The target is a putative GNAT family acetyltransferase from Kribbella.

Target sequence: MDNDDVTVADAPEHHRYEARDASGALMGIATYRRTSDHITFLHTETMPEFQGRGVAGKVARQSLEDARAAGIKVRPACPYYIQYFEKHPEYADLLEGVAS

Starting binder, a minibinder: QSPYEYYEMFVRMKEDVIAGKYSLKEAKEYRAFLKYVRKNKITLAEEEDGGLPFTISKMEFNHFYNVLTKRIKELEQ

Modelled complex:
């Protein structure tokens, strides 16, 4: 029950966000491709021993807050992020290609 | 092809599909790619060294395969 010890960080040299526990063990990732205008989230993975602890949600939240702070749009290209936007409409303004 | 090379193809396919920018030839190539990778349980990894291996889930396969199939039918008319 160490979900509160999850640290989420951008690792641009690996083109991914990483979640790590207090020992530095990798708990999960969200991979991306970024341009000056947008970031596309391509694949989300949570290590089996850390599943069911909200790791992917913590990664998604941090990555979307970072995109907002950077003033860039988000393209959800994996099922987790697509669902995350559906469940969290407060981030809808970040979506790229939203037809009005 | 390596797990990383398959991952790069998967990424290219997803980006093109989301942007709506691909030809009939590309759509057919992407659909064949998805079928091959899913049927043979090909491992993908986001880096050549130290990547996390995965296979394409049924949900993700169905989504992209169906989108591509619909687009192919539209373009062949």
């Amino acid at each position: 029950m160490d979900n509160d010890d999850v640290t989420v960080a951008d690792a641009p040299e690996h083109h991914r966000y990483e979640a790590r526990d207090a020992s530095g063990a990798l708990m999960g990732i969200a991979t991306y491709r970024r341009t000056s205008d947008h970031i596309t989230f391509l694949h989300t993975e949570t290590m089996p021993e850390f599943q069911g602890r909200g790791v992917a949600g913590k990664v998604a939240r941090q990555s979307l807050e970072d995109a907002r702070a950077a003033g860039i749009k988000v393209r959800p290209a994996c099922p987790y992020y697509i669902q995350y936007f559906e469940k969290h409409p407060e981030y809808a303004d970040l979506l790229e290609g939203v037809a009005s | 092809q390596s797990p990383y090379e398959y991952y790069e193809m998967f990424v290219r396919m997803k980006e093109d599909v989301i942007a709506g920018k691909y030809s009939l030839k590309e759509a057919k190539e992407y659909r064949a790619f998805l079928k091959y990778v899913r049927k043979n349980k090909i491992t993908l990894a986001e880096e050549e060294d130290g990547g996390l291996p995965f296979t394409i889930s049924k949900m993700e396969f169905n989504h992209f395969y169906n989108v591509l199939t619909k687009r192919i039918k539209e373009l062949e008319q």

All structures here are predicted, and every effect on binding is computed from them, not measured.

The first design makes E46Y+F54S in the binder's loop. E46 forms a salt bridge with target R16 and lies against T31, while F54 rests on target H43. The pair is predicted to be very harmful, and the starting binder remains the running best. No reliable pose emerges. A charge pair and an aromatic contact are removed together, so their shares of the damage cannot be separated here.

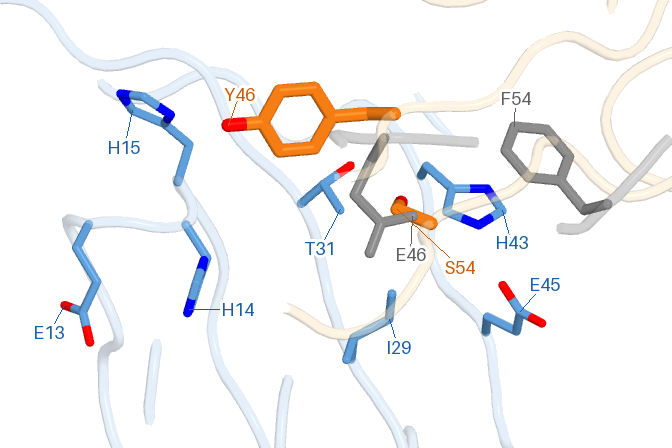
E46Y+F54S near target H14, I29, T31 and H43, with old side chains in gray, new ones in orange and target residues in blue. In every panel, a dashed line is a polar contact in that particular model; a bond that most other predictions lack is treated as absent in the text.

K14F+A19Q changes the binder's first helix. K14 hydrogen-bonds to the backbone of target L42 and A77 and leans on A77; A19 has no steady partner. The modelled interface deteriorates sharply. Again the binder cannot be placed with confidence. A rigid phenyl ring may not fit where the flexible lysine lies, although A19Q could also contribute.

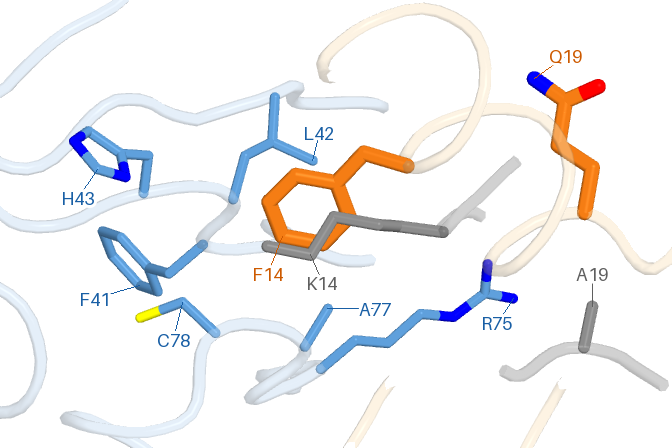
K14F+A19Q, shown with target L42, H43, R75 and A77.

In E15P+E47R, the binder's E15 only grazes target R33 and T40, whereas its loop residue E47 lies against target H14 and hydrogen-bonds to it. This design is predicted to be harmful. The binder adopts a different pose, with P15 against target L95 and V98 and R47 without a lasting contact. Proline lacks the backbone NH that a helix needs, so distortion of the first helix is a plausible cause.

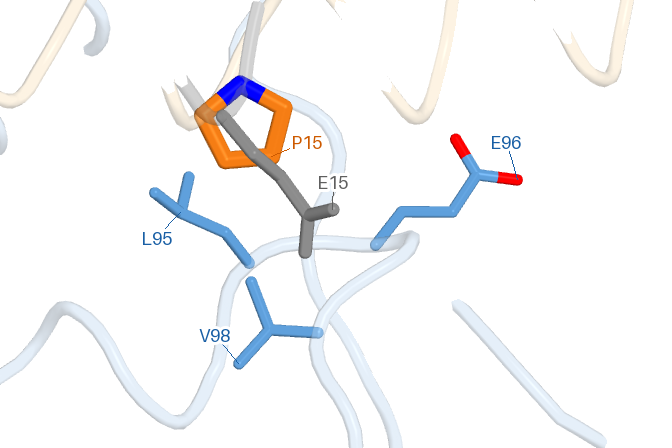
E15P beside target L95, E96 and V98, with the old binder laid onto the new pose.

I18Y replaces a first-helix isoleucine that touches target A77. The modelled interface improves greatly, and this design becomes the running best. Y18 spreads across target R75, P76 and A77. Its broad ring probably helps by covering the proline and the nonpolar stem of the arginine, which isoleucine does not reach. Elsewhere, binder K14 trades its hydrogen bond to A77 for one to target H43, and binder E15 and F54 gain contact with target L42 and E45, respectively.

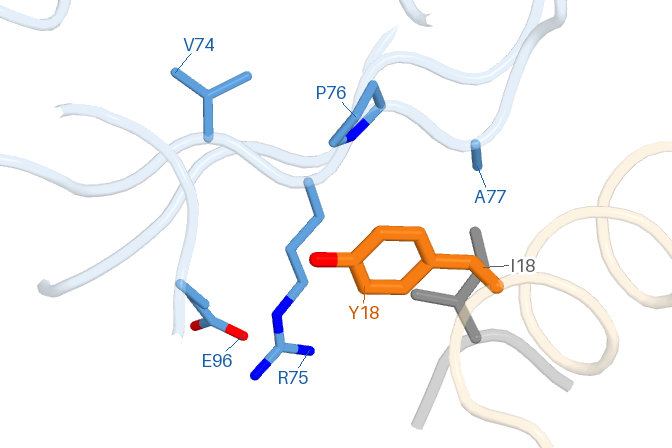
I18Y next to target R75, P76 and A77.

On the I18Y background, V11I+Y18V alters two first-helix residues: V11, which sits on target L42, and Y18, which covers target R75 to A77. The prediction is that this is very harmful. I11 still meets L42, but V18 reaches only R75 and A77, and binder E15 loses a salt bridge with target R33. Valine seems too short to cover P76, though the extra bulk at position 11 may share the blame.

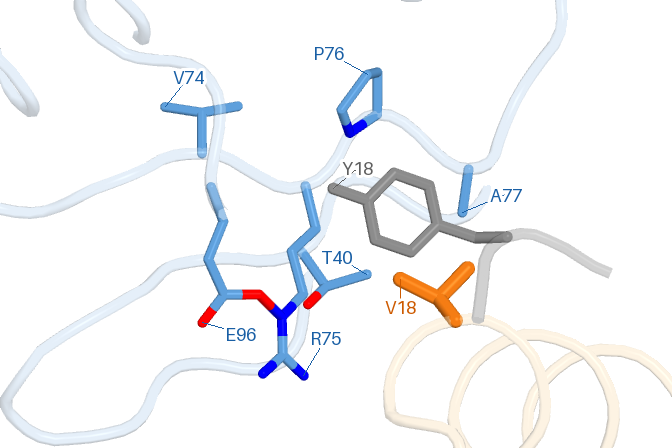
Y18V with target V74, R75, P76 and A77.

Y18F+F64H removes the hydroxyl from the ring on target R75, P76 and A77, and replaces a third-helix phenylalanine that touches target P79. The modelled interface deteriorates. Both new residues keep those partners, while binder K14 slips off target A77. The contacts say little about the cause: the hydroxyl may matter, or the more polar histidine may suit P79 less well.

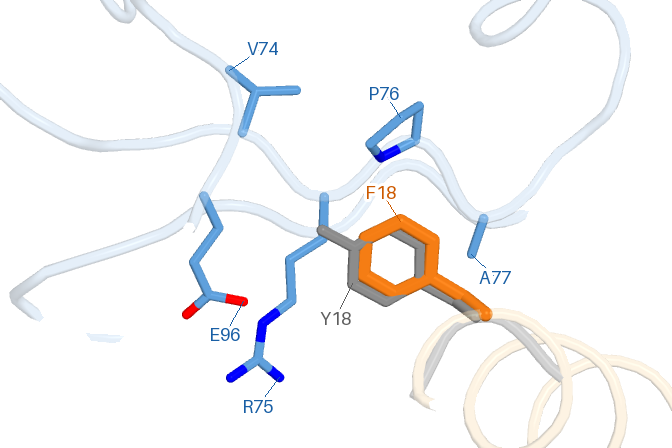
Y18F alongside target R75, P76, A77 and E96.

Y7L+V11A shrinks two residues of the first helix, where Y7 hydrogen-bonds to target T31 and V11 contacts target L42. Together they are predicted to be very harmful. L7 has no steady partner, and A11 still touches L42. Binder E46 also loses its hold on target R16 and T31, despite new hydrogen bonds elsewhere. Leucine cannot replace the tyrosine's hydrogen bond and alanine offers less surface, so either could loosen this region.

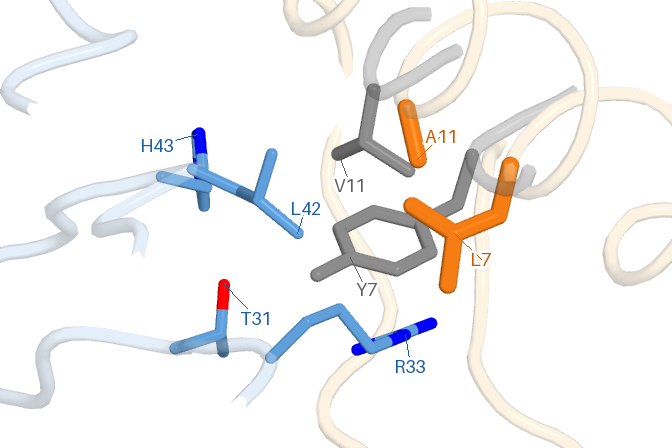
Y7L+V11A near target T31, R33, L42 and H43.

Y18M, on its own, exchanges the ring lying over target R75, P76 and A77 for a flexible chain. The modelled interface deteriorates severely. M18 touches the same residues, but binder K14 loses its hydrogen bond to target H43, and binder E15 parts from target R33 and L42. Reaching the patch is evidently not enough. The flat, rigid shape of tyrosine, perhaps along with its hydroxyl, appears to matter.

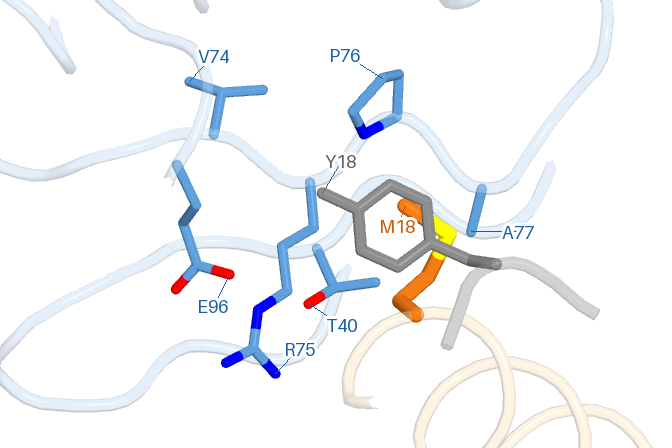
Y18M with target R75, P76, A77 and their neighbors.

Y18M+E46Q again replaces the tyrosine on target R75 to A77, and also neutralizes the loop glutamate that pairs with target R16 and touches I29 and T31. The combination is predicted to be very harmful. This time there is no dependable pose. Since Y18M alone still gives one, the charge on E46 probably helps to keep the binder in place.

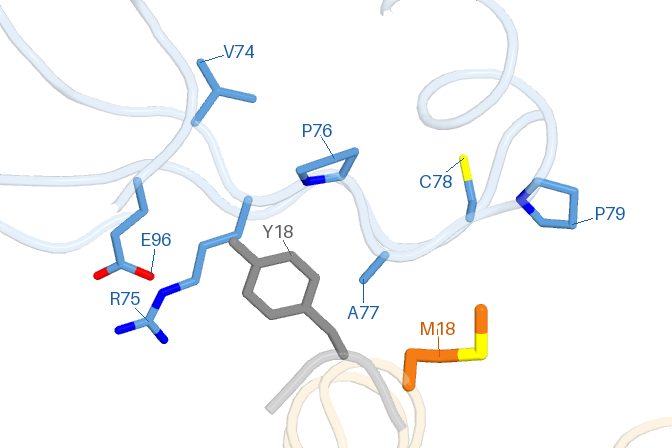
Y18M from Y18M+E46Q, shown with target R75, P76, A77 and P79.

K14A+L52V shortens two side chains. In the running best, K14 hydrogen-bonds to target H43 and the L42 backbone and touches A77, while loop residue L52 meets target I29, E45 and M47. The modelled interface improves, making this the running best, with I18Y retained. A14 merely brushes L42 and A77, and V52 keeps I29 and M47. Binder V11 gains contact with target R33 and binder E60 hydrogen-bonds to target H43, while binder E15 lets go of R33 and L42. Smaller side chains may let the surfaces settle together, but neither mutation can take the credit alone.

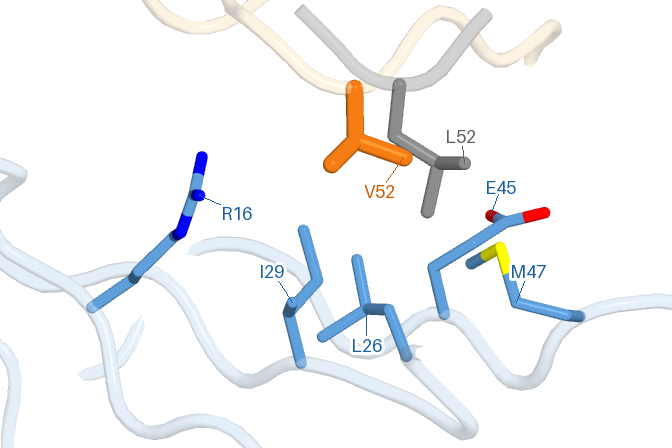
L52V beside target L26, I29, E45 and M47.

With I18Y+K14A+L52V in place, V37A trims a second-helix residue that has no regular contact with the target. It is predicted to be harmless, with no clear gain, and is not carried forward. A37 makes no steady contact either, as expected for a position away from the interface.

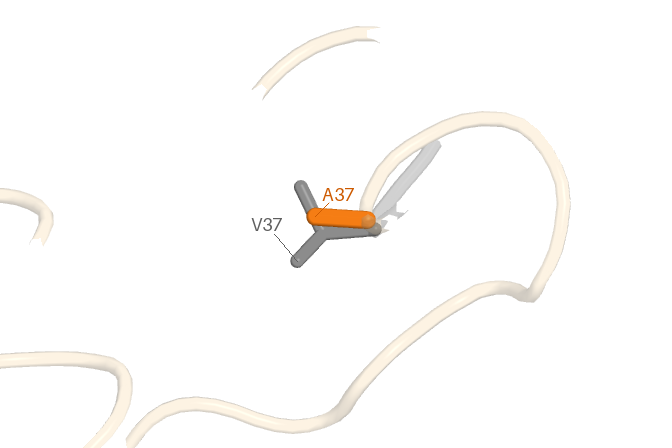
V37A, with no target residue close enough to be drawn.

M59Y changes a third-helix methionine resting on target P79 and Y80. The modelled interface stays about as good, so the running best keeps M59. Y59 still touches P79 and hydrogen-bonds to its backbone and to target Q83, and binder E8 pairs with target R33. These gains may be offset by the loss of the Y80 contact and by binder E60 leaving P79.

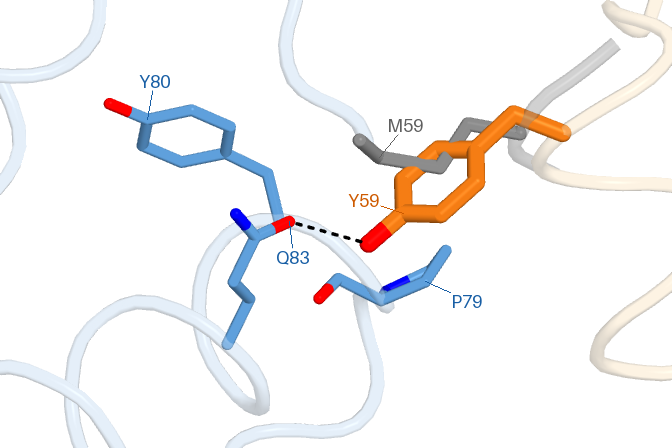
M59Y with target P79, Y80 and Q83.

F54S now comes alone, removing the loop's phenyl ring from target H43. It is predicted to be very harmful. S54 hydrogen-bonds to H43, and binder E8 and E60 gain polar contacts with target R33 and the T44 backbone. None of this compensates, which suggests that H43 needs the cover of a large ring, or that the ring supports the loop's shape. This mutation could account for much of the damage from E46Y+F54S.

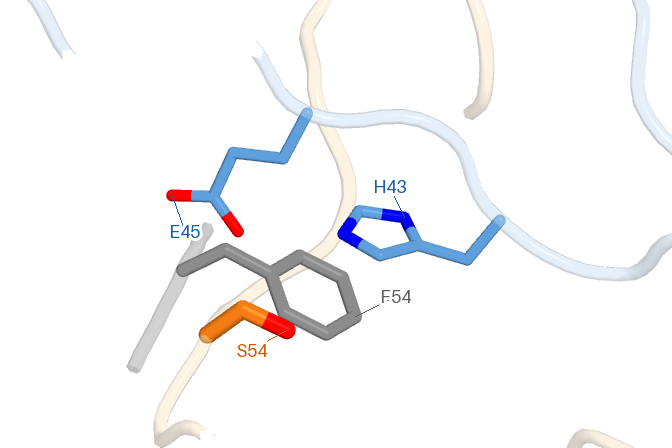
F54S next to target H43 and E45.

A45M+D49E lengthens two loop residues, neither of which has a steady target partner. The modelled interface deteriorates markedly. M45 finds no partner, and E49 only skims target E13 and H15. Binder E46 moves from target R16 and T31 to H15, and binder Y7 loses its hydrogen bond to T31. One or both mutations probably reshape the loop and so displace residues that do make contact.

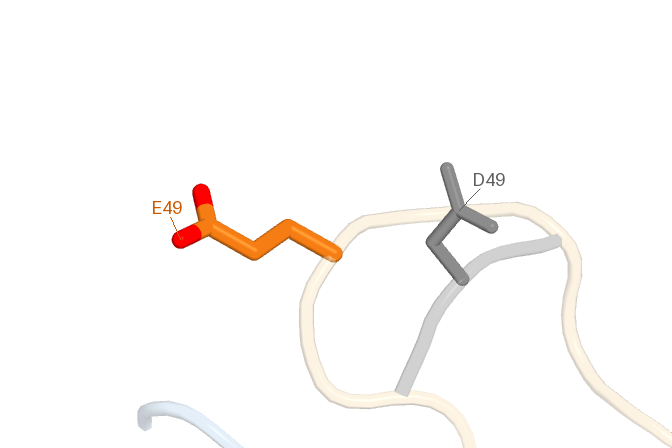
D49E, with the old binder laid onto the new pose and no target residue near enough to be drawn.

E46M substitutes an uncharged chain for the glutamate that pairs with target R16 and lies on T31. The mutation is predicted to be harmful. M46 touches T31 and target H15, and the backbone of binder G50 hydrogen-bonds to R16, but the salt bridge is gone and binder E47 no longer lies against target H14. Together with the designs containing E46Y and E46Q, this points to a preference for negative charge here.

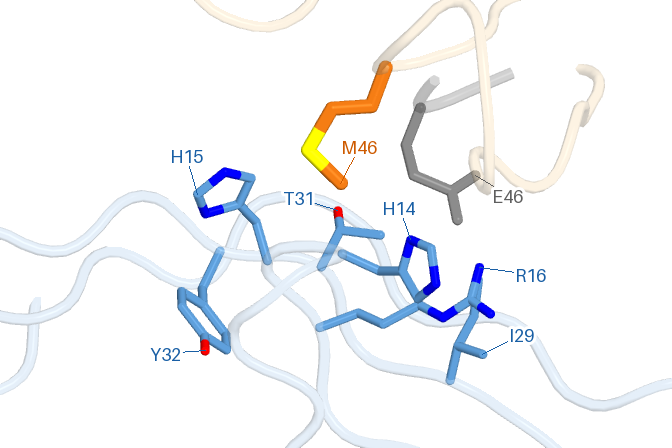
E46M among target H14, H15, R16 and T31.

E47R, by itself, reverses the charge of the loop residue that touches and hydrogen-bonds to target H14. It is predicted to be harmless but no help, and E47 is kept. R47 maintains both interactions, even with the like charge of target R16 nearby. A long polar side chain of either charge seems to serve. This makes proline the likelier culprit in E15P+E47R, although that design had a different background.

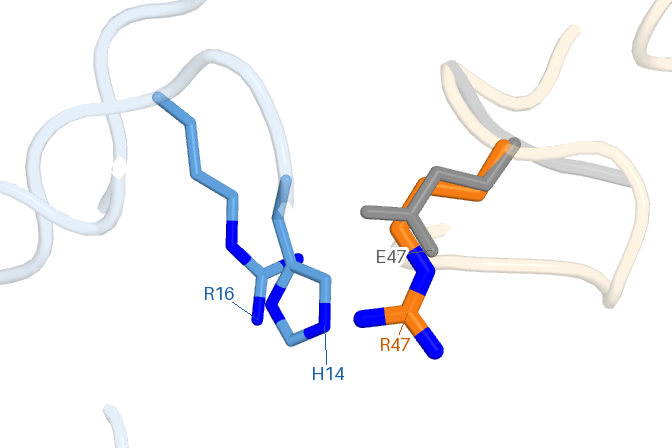
E47R beside target H14 and R16.

E60W puts a bulky ring in place of the third-helix glutamate that hydrogen-bonds to target H43 and touches P79. The modelled interface deteriorates greatly. The binder shifts to another pose, with W60 against target P76, I82, E86, L95 and V98. Tryptophan probably fits the original site poorly, and its new contacts do not make up for leaving it.

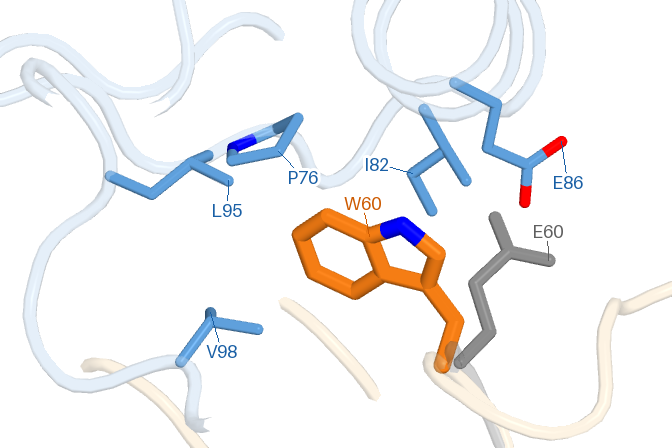
E60W with target P76, I82, E86, L95 and V98, the old binder laid onto the new pose.

E60R gives a positive charge to the same position, where glutamate meets target H43 and P79. This is predicted to be very harmful. R60 makes only glancing contact with H43, T44 and P79, and the hydrogen bond is lost. Both replacements are larger than glutamate and lack its carboxylate, so the site likely favors a modestly sized hydrogen-bond acceptor.

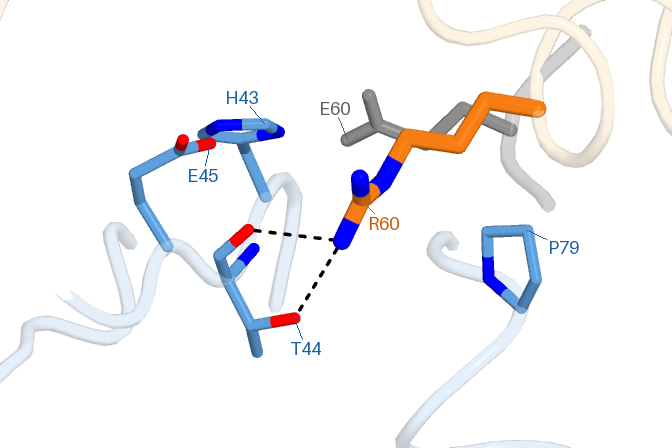
E60R near target H43, T44, E45 and P79.

The best design overall carries K14A+I18Y+L52V. Its interface is modelled with confidence and is predicted to be far better than that of the starting binder.

Final sequence: QSPYEYYEMFVRMAEDVYAGKYSLKEAKEYRAFLKYVRKNKITLAEEEDGGVPFTISKMEFNHFYNVLTKRIKELEQ

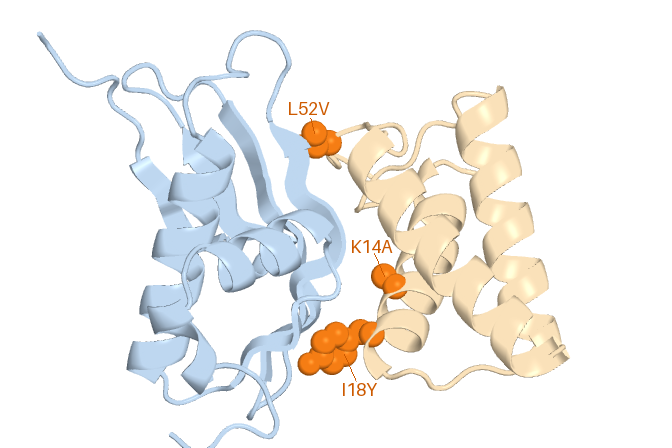
The final complex, with the target in pale blue, the binder in pale orange and side chains that differ from the start as orange spheres.

For this target, the predictions favor a tyrosine at binder position 18, laid across target R75, P76 and A77, and an aromatic ring at position 54 against target H43. They favor glutamate at position 46 to pair with target R16, and at position 60 to hydrogen-bond to H43. Binder Y7 on target T31 and V11 on target R33 and L42 appear worth keeping, though they are only changed alongside other mutations. A small residue at position 14 is favored in combination with a valine at 52 facing target I29 and M47. Binder M59, H63 and F64 complete the interface around target P79. There is some freedom at position 59, which accepts tyrosine, and at 47, which accepts arginine against target H14.

The predictions argue against aliphatic residues at binder position 18, serine at 54, loss of the charge at 46, and bulky or positive side chains at 60. Less certainly, they discourage a ring at 14, proline in the first helix and longer side chains at loop positions 45 and 49. New hydrogen bonds are no guarantee of a better modelled interface when they cost existing packing.